Mutations in a minibinder directed against arabinose-5-phosphate isomerase

The target was arabinose-5-phosphate isomerase from Candidatus Planktophila dulcis, possibly a single domain of it. The site was a mostly helical surface, rich in leucine and edged with charged and polar residues.

Target sequence: MSNNQTVESRALPLSNVPVIQLDASLKKALDKMTEHRLGIALIVGSDNKLVGVLTDGDLRRLLLGHQSPLPELLITPAINFGTRTPSVILASASVTEAATVMAQKEIWDLPVVDGSGKLIGLVHRHNLN

Starting binder, 63 residues: EEEEEEESEEELIKEFIEALRKLFPPREDFREILSVLAERDPAFARAYRELRRYFEEEEEEEE

Modelled complex:
Amino acid sequence: MSNNQTVESRALPLSNVPVIQLDASLKKALDKMTEHRLGIALIVGSDNKLVGVLTDGDLRRLLLGHQSPLPELLITPAINFGTRTPSVILASASVTEAATVMAQKEIWDLPVVDGSGKLIGLVHRHNLN
Amino acid sequence: EEEEEEESEEELIKEFIEALRKLFPPREDFREILSVLAERDPAFARAYRELRRYFEEEEEEEE
């Protein structure tokens, strides 16, 4: 078992993860999440840098709480309901480092970025074994 | 000034319900979310009622 594997070698590539633009609607985020069967949408700016994420937990909390009429919510930018401070990991980081971060923060999905903050992919906890 | 806005909202909501079904496969979570939305949102309630009738017709065990 190699402990020198990089996060990039184990990450899901962007073609296999829900990626949406900053101005994309909540409905668009949902469509992408269901298309890829993942409970997270990765939100990028026009420069492809990661800006935030929206999770199925964020969605559940939104829908079960008090909110505006549903049609208005569905056309509202998804970033308004997600977080702009997601935990991330560098593509060059070790798999061991990613596993540690995910365990410490108790998260299953960790966005992968390069040194400039551009989104590279997504690590799911199950893919680190 | 058109009626197409209402039809667009209904179609949007029906697609949203299907997306929720796929995203929240446990029936308890799915039903809870639908129930809350139906009590609060008239457009959602209308769309949900049509879908519920469809599901009940498929389960015709009580005529």

All structures and changes in binding described here were predicted, and none was measured. At the start, the binder's first helix lay against target K27, L30, M33, T34, L63, L70, P71 and L74. Binder F24, in the following loop, met target D56, L59 and R60. The second helix ran along target R60, L63 and L64, and the third reached L70. Each design was made from, and compared with, the best so far, termed the parent sequence.

(1) E32->V appeared to have essentially no effect on predicted binding. Binder E32, in the second helix, had rested against target L64. Valine might have offered a similar nonpolar surface, but its placement was uncertain. The parent sequence was retained.

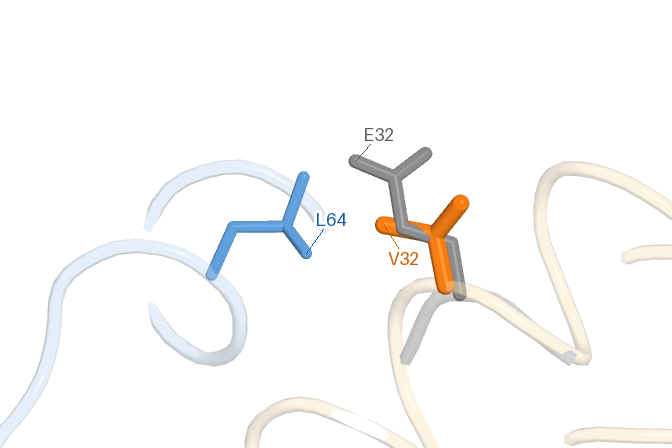
E32->V beside target L64, with the old side chain in gray, the new one in orange and target residues in blue. In every panel, a dashed line is a polar contact in that particular model; the description keeps to bonds found in a majority of the models.

(2) Predicted affinity following E9->D turned out about the same. Binder E9, early in the first helix, had leaned on target P71. Aspartate kept the charge on a shorter side chain, suggesting that reach mattered little, although the complex was not modelled reliably. The mutation was not adopted.

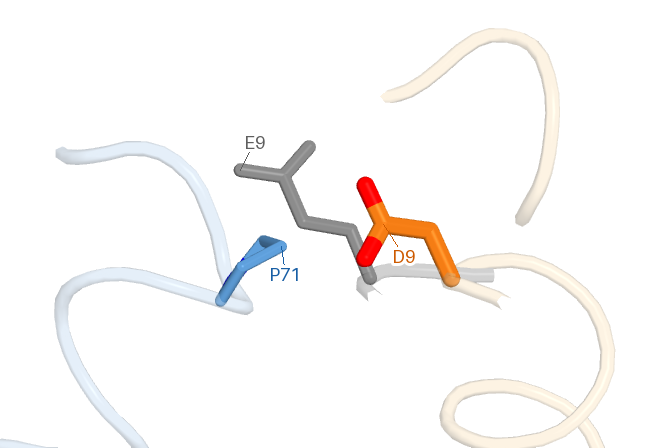
E9->D beside target P71.

(3) Introduced together into the first helix, F16->L and L23->I improved the computed affinity. Binder F16 had touched target L30, L63, L70 and L74, whereas leucine touched only L70. At position 23, isoleucine kept target M33 and T34, gave up L30 and reached D56 and L59. Binder D29 also ceased to pack against target R60. The branched isoleucine may have fitted its hollow better, or the smaller leucine may have let the helix settle, but the effects were not separated. Both mutations entered the parent sequence.

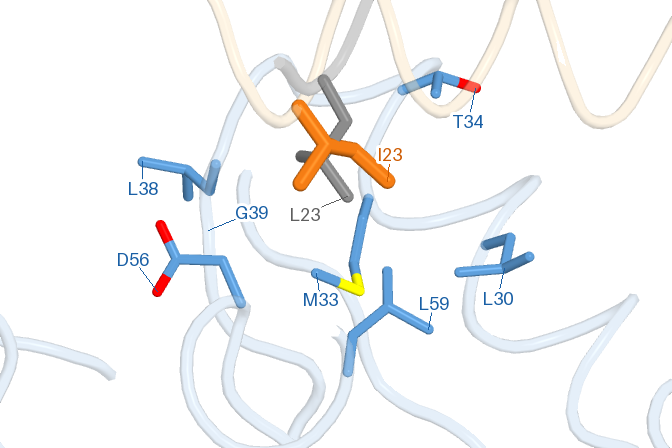
L23->I among target L30, M33, T34, D56 and L59.

(4) Due to E9->K, I23->M, F24->L and R40->D, the modelled interaction was severely undermined. In the parent sequence, binder E9 met target P71, I23 and F24 together covered target M33, T34, D56, L59 and R60, and R40 hydrogen-bonded to the backbone of target L64. No dependable structure emerged. Losing an aromatic ring and a hydrogen-bond donor could both have contributed, and all four mutations were discarded.

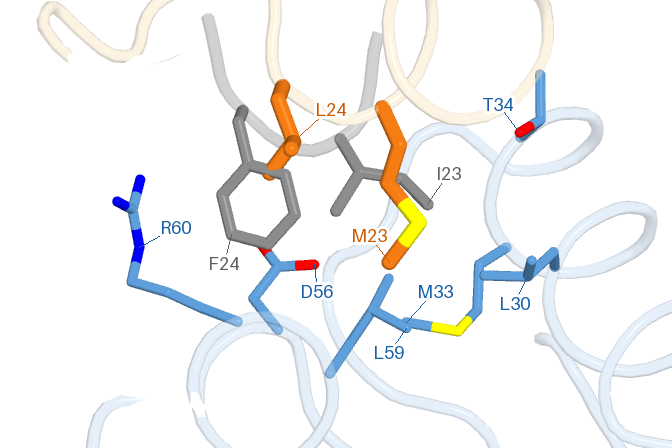
I23->M and F24->L near target M33, T34, D56, L59 and R60.

(5) With L37->D, the binder was predicted to rank far below the parent sequence. Binder L37, in the second helix, had lain against target L63 and L70. The variant could not be positioned with confidence, but a carboxylate between these leucines would probably have shed water without finding a polar partner. Leucine was kept.

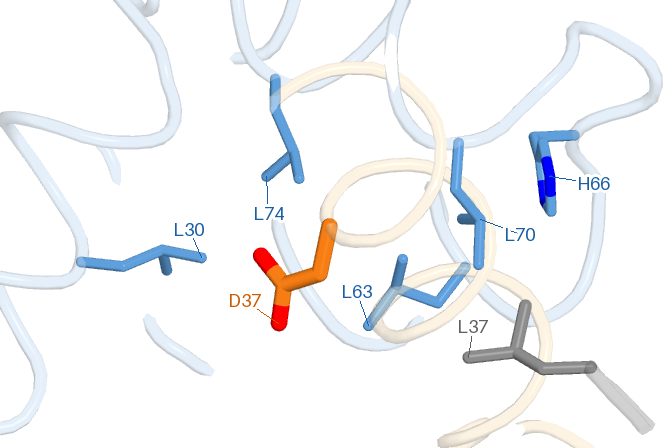
L37->D, laid onto the earlier design's pose, near target L63 and L70.

(6) E9->M with F44->M rendered the binder less sticky toward the target in the prediction. Binder E9 had contacted target P71, and F44, in the third helix, target L70. The new contacts were unresolved. Flexible methionine may have covered L70 less well than a rigid ring, though the lost charge at position 9 could also have mattered. Neither mutation was retained.

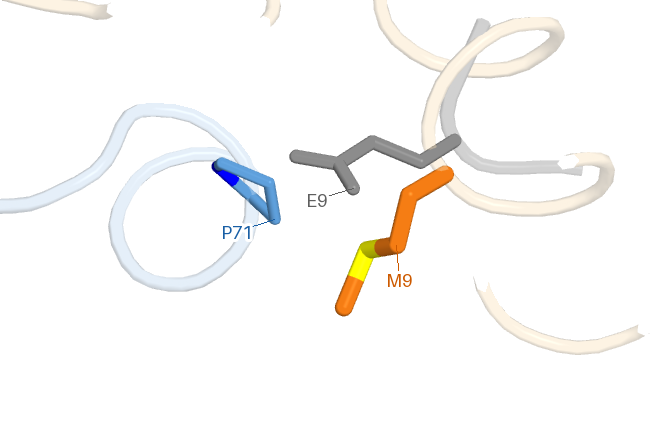
E9->M beside target P71.

(7) E9->K with R40->S appeared to impair predicted binding. The first reversed the charge beside target P71, and the second removed the arginine that had bonded to the backbone of target L64. Serine was probably too short to replace it, but without a trustworthy structure or separate variants, the cause stayed open. The parent sequence stood.

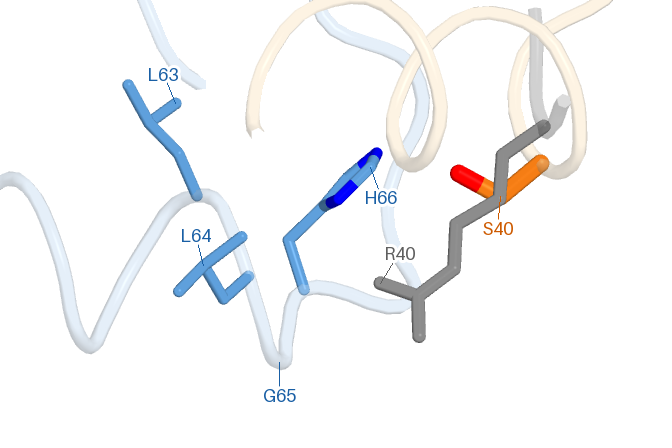
R40->S near target L63, L64, G65 and H66.

(8) Computed affinity following L12->G turned out lower. Binder L12, in the first helix, had nestled against target K27 and L74. Although the binding geometry became uncertain, glycine presumably removed this nonpolar packing and may also have loosened the helix. The mutation was rejected.

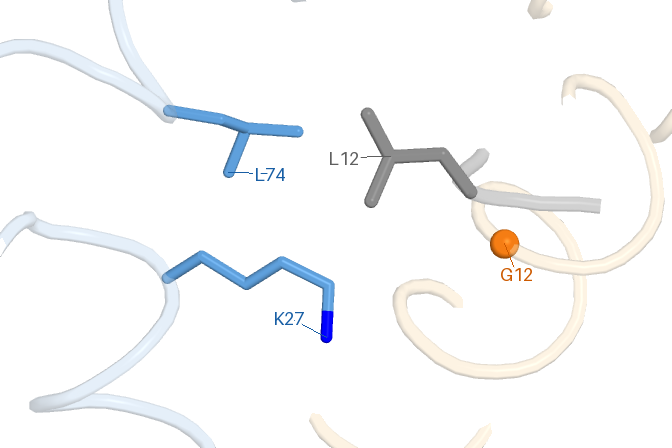
L12->G beside target K27 and L74.

(9) Introduced into the binder, L12->F, L16->A, L20->K and I33->V greatly compromised the predicted affinity. Binder L12 had contacted target K27 and L74, L16 target L70, L20 target L59 and L63, and I33 target R60, L63 and L64. No reliable complex was obtained. The set enlarged one side chain, shortened two and placed a charge against leucines, any of which could have disrupted the hydrophobic face. None was carried forward.

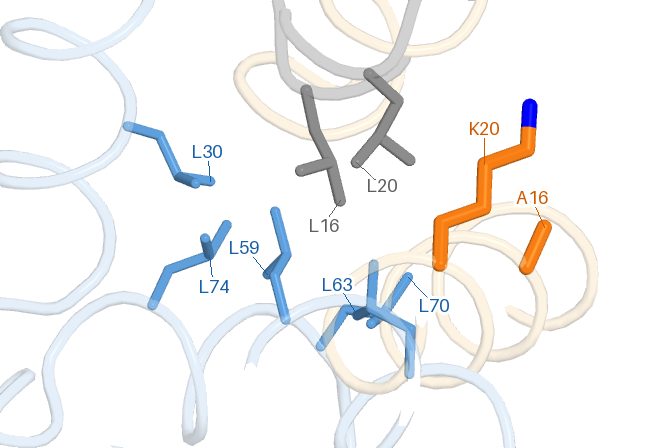
L20->K and L16->A, laid onto the earlier design's pose, near target L59, L63 and L70.

(10) Due to F24->K alone, the predicted interaction was sharply weakened. The binder's loop phenylalanine had rested on target D56, L59 and R60. Lysine might have been expected to pair with D56, but the variant found no convincing placement. This patch seemed to need a broad nonpolar surface, and R60 may have repelled the added charge. F24 was kept.

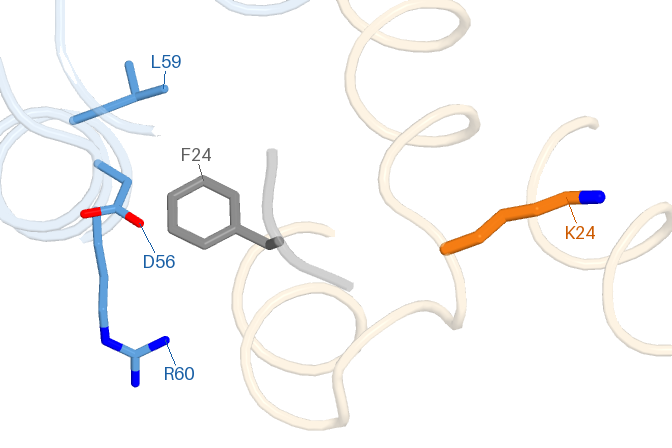
F24->K, laid onto the earlier design's pose, near target D56, L59 and R60.

(11) With V36->W and R40->T, the binder was expected to bind less well than the parent sequence. Both second-helix residues had engaged target L64, valine by packing and arginine through a hydrogen bond to the backbone. Tryptophan may have been too bulky, or threonine too short, and the structure was too doubtful to decide. Both mutations were dropped.

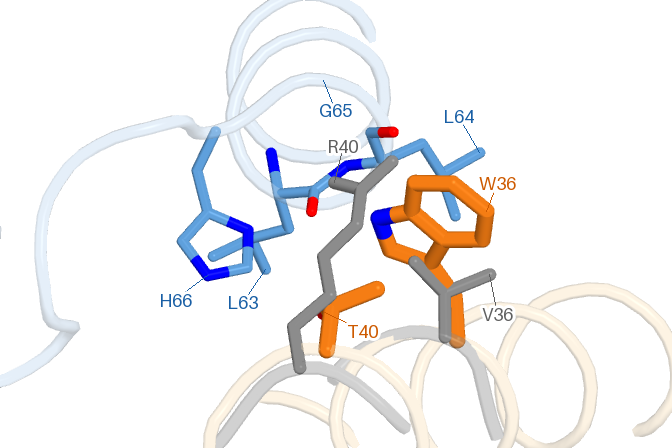
V36->W and R40->T near target L63, L64, G65 and H66.

(12) I13->F made the binder stickier toward the target in the model. Binder I13, in the first helix, had touched target L70 at the start but made no consistent contact in the parent sequence. Phenylalanine reached both target L70 and P71. Its longer, flat side chain apparently closed a gap, and aromatic rings commonly pack well against proline. This design became the parent sequence.

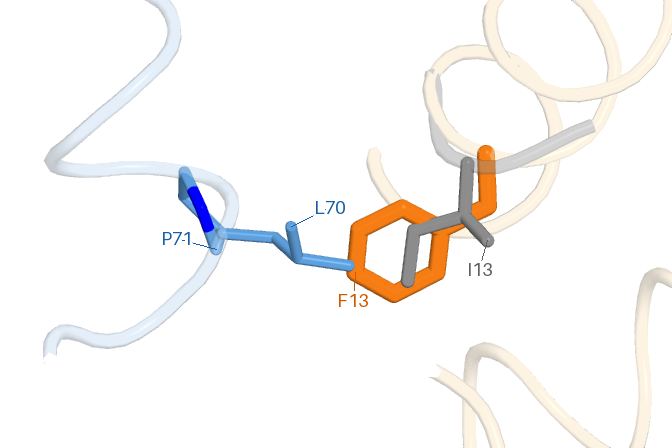
I13->F beside target L70 and P71.

(13) A19->N with K22->T appeared to improve predicted binding. In the first helix, binder A19 had only grazed target T34, whereas asparagine hydrogen-bonded to it and packed against target L30. Threonine at position 22 preserved the lysine's contact with T34 and added target R37. The hydrogen bond and the removal of a positive charge near R37 were both plausible contributors, and the pair was carried forward.

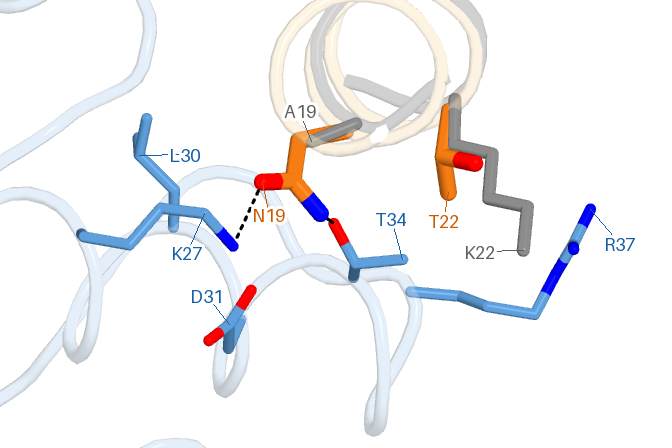
A19->N and K22->T near target L30, T34 and R37.

(14) Predicted affinity following F13->I and E60->A turned out much lower. Restoring isoleucine abolished the contacts with target L70 and P71, and binder L12 and L16 both lost target L74. Binder position 60, in a loop, made no lasting contact with either side chain. Given design 12, loss of the ring was the likelier cause, although a contribution from E60->A was not excluded. The parent sequence was unchanged.

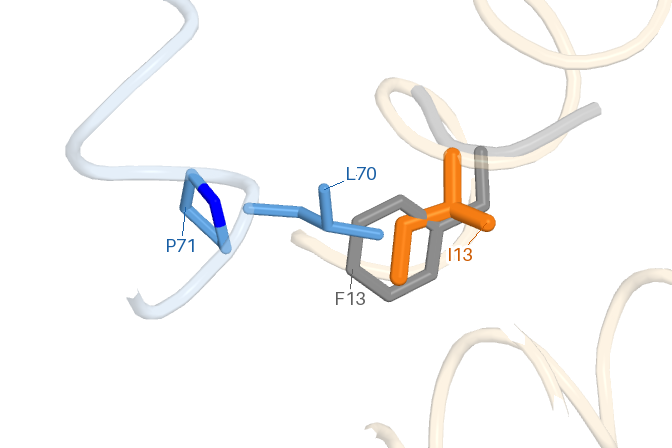
F13->I beside target L70 and P71.

(15) Introduced together, P26->D, D29->I, D41->S and E61->A gave a better computed affinity. In the second helix, binder D29 had formed a salt bridge with target R60, and isoleucine packed against that residue instead. An exposed salt bridge may have been worth less than covering the arginine's hydrocarbon stem. The other three mutations lay in loops: position 41 lost its contact with target L70, while 26 and 61 stayed clear of the target. The contacts did not identify which mutation helped, and all four joined the parent sequence.

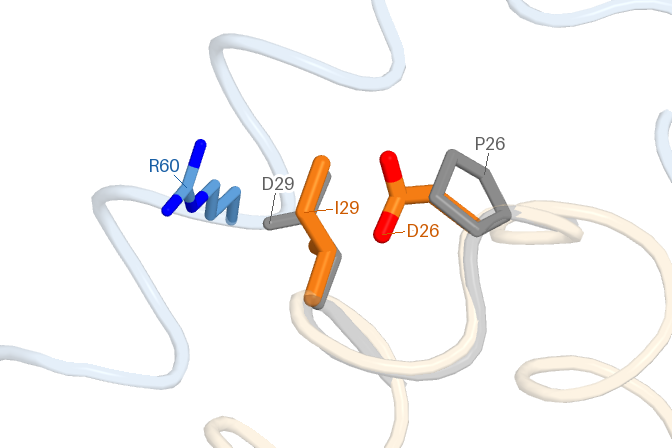
D29->I and P26->D, with target R60.

(16) Due to L12->N, E32->F, I33->L and V36->A, the modelled interaction was weakened. Asparagine at position 12 lost target K27 and L74. Phenylalanine at 32 kept target L64 but forfeited the salt bridge to R60, leucine at 33 exchanged L63 for L64, and alanine at 36 scarcely reached L64. Binder L16 also lost target L70 and L74, and I29 lost R60. Binder N19 gained a hydrogen bond to target D31 and packing on T34, which apparently did not compensate. The set was discarded.

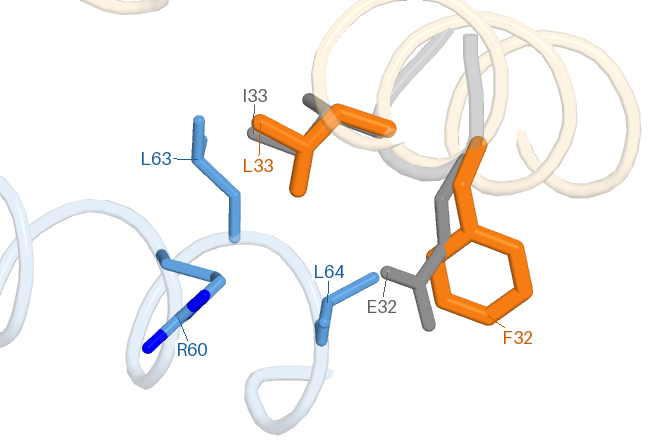
I33->L and E32->F near target R60, L63 and L64.

(17) With E9->L, E15->V, L20->V and F24->D, the binder fell far below the parent sequence in predicted binding. Binder E9 had touched target P71, E15 had formed a salt bridge with target K27, and L20 had packed against target L63. Aspartate at position 24 replaced the ring with a negative charge near target D56. That loss echoed design 10, but the complex was poorly defined and no mutation could be singled out. None was kept.

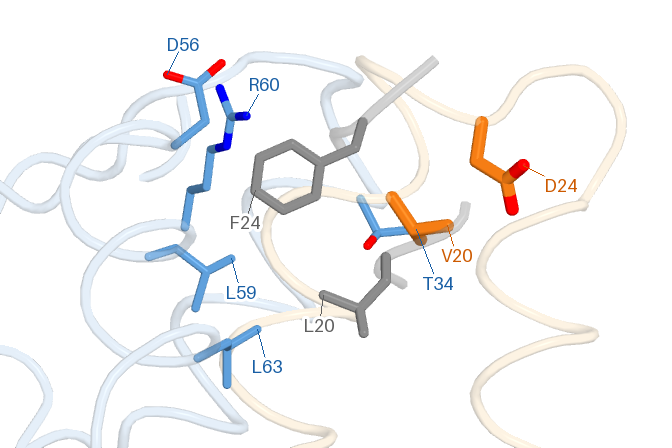
F24->D and L20->V, laid onto the earlier design's pose, near target D56, L59, R60 and L63.

(18) I23->M, I29->V, V36->A and R40->N left the binder less sticky toward the target, as computed. Methionine retained target M33 but lost L30 and L59, while the smaller residues at 29 and 36 still touched target R60 and L64, respectively. Binder R40 had bonded to the backbone of target L63 and L64, whereas asparagine bonded to that of H66. Binder N19 gained a hydrogen bond to target D31. Poorer packing at 23 and the displaced backbone bonding were possible causes, and the parent sequence was retained.

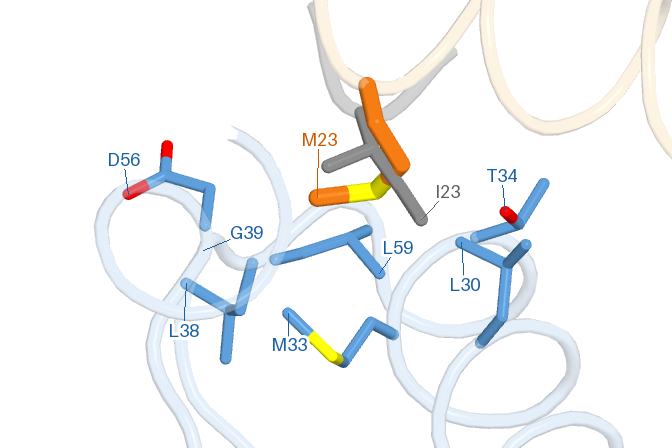
I23->M among target L30, M33, T34 and L59.

(19) N19->S with F44->R appeared to impair predicted binding severely. Serine lost the hydrogen bond to target T34 and the packing on L30, only brushing T34. Arginine at 44 still touched target L70, but brought a charge to a nonpolar surface. Binder E9 lost target P71, and both L12 and E15 lost target K27, suggesting that the first helix had shifted. The two effects were not separated, and neither mutation was adopted.

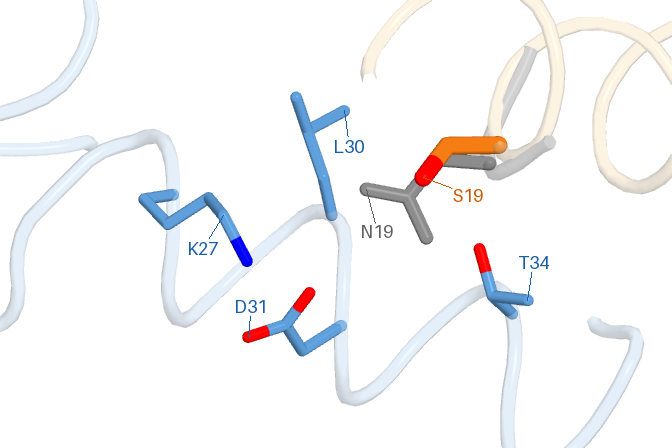
N19->S near target K27, L30, D31 and T34.

Design 15 was the best overall, with a confidently modelled interface and predicted binding far better than that of the starting binder. It carried I13->F, F16->L, A19->N, K22->T, L23->I, P26->D, D29->I, D41->S and E61->A.

Final sequence: EEEEEEESEEELFKELIENLRTIFPDREIFREILSVLAERSPAFARAYRELRRYFEEEEEAEE

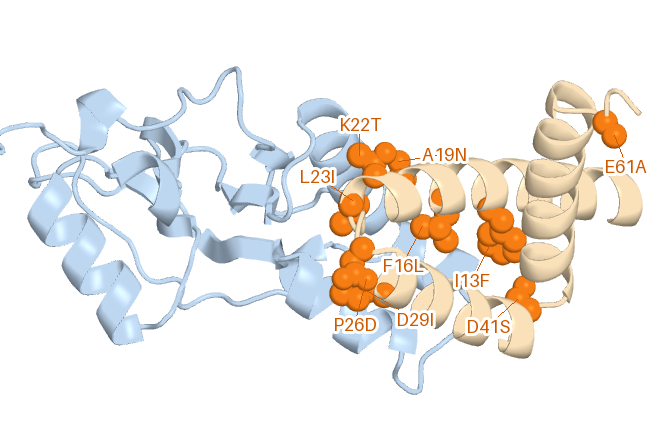
The whole final complex, with the target in pale blue, the binder in pale orange and side chains differing from the start as orange spheres.

The predictions favored a continuous nonpolar face over the target's leucines. Single mutations gave the clearest support to four binder residues: L12 against target K27 and L74, F13 over L70 and P71, F24 on D56, L59 and R60, and L37 against L63 and L70. Combined mutations were consistent with aliphatic side chains at binder positions 16, 20, 23, 29, 33 and 36, and with phenylalanine at 44.

Around this face, the favored design placed polar groups beside specific partners: binder E15 with target K27, N19 with T34, T22 near R37, and R40 with the backbone of L63 and L64. Every design that replaced R40 was predicted to bind worse, though always alongside other mutations. Positions 9 and 32 each tolerated a substitution when tested early on. The predictions argued most strongly against charge at binder positions 24 and 37, and also against stripping the side chain from 12 or the ring from 13.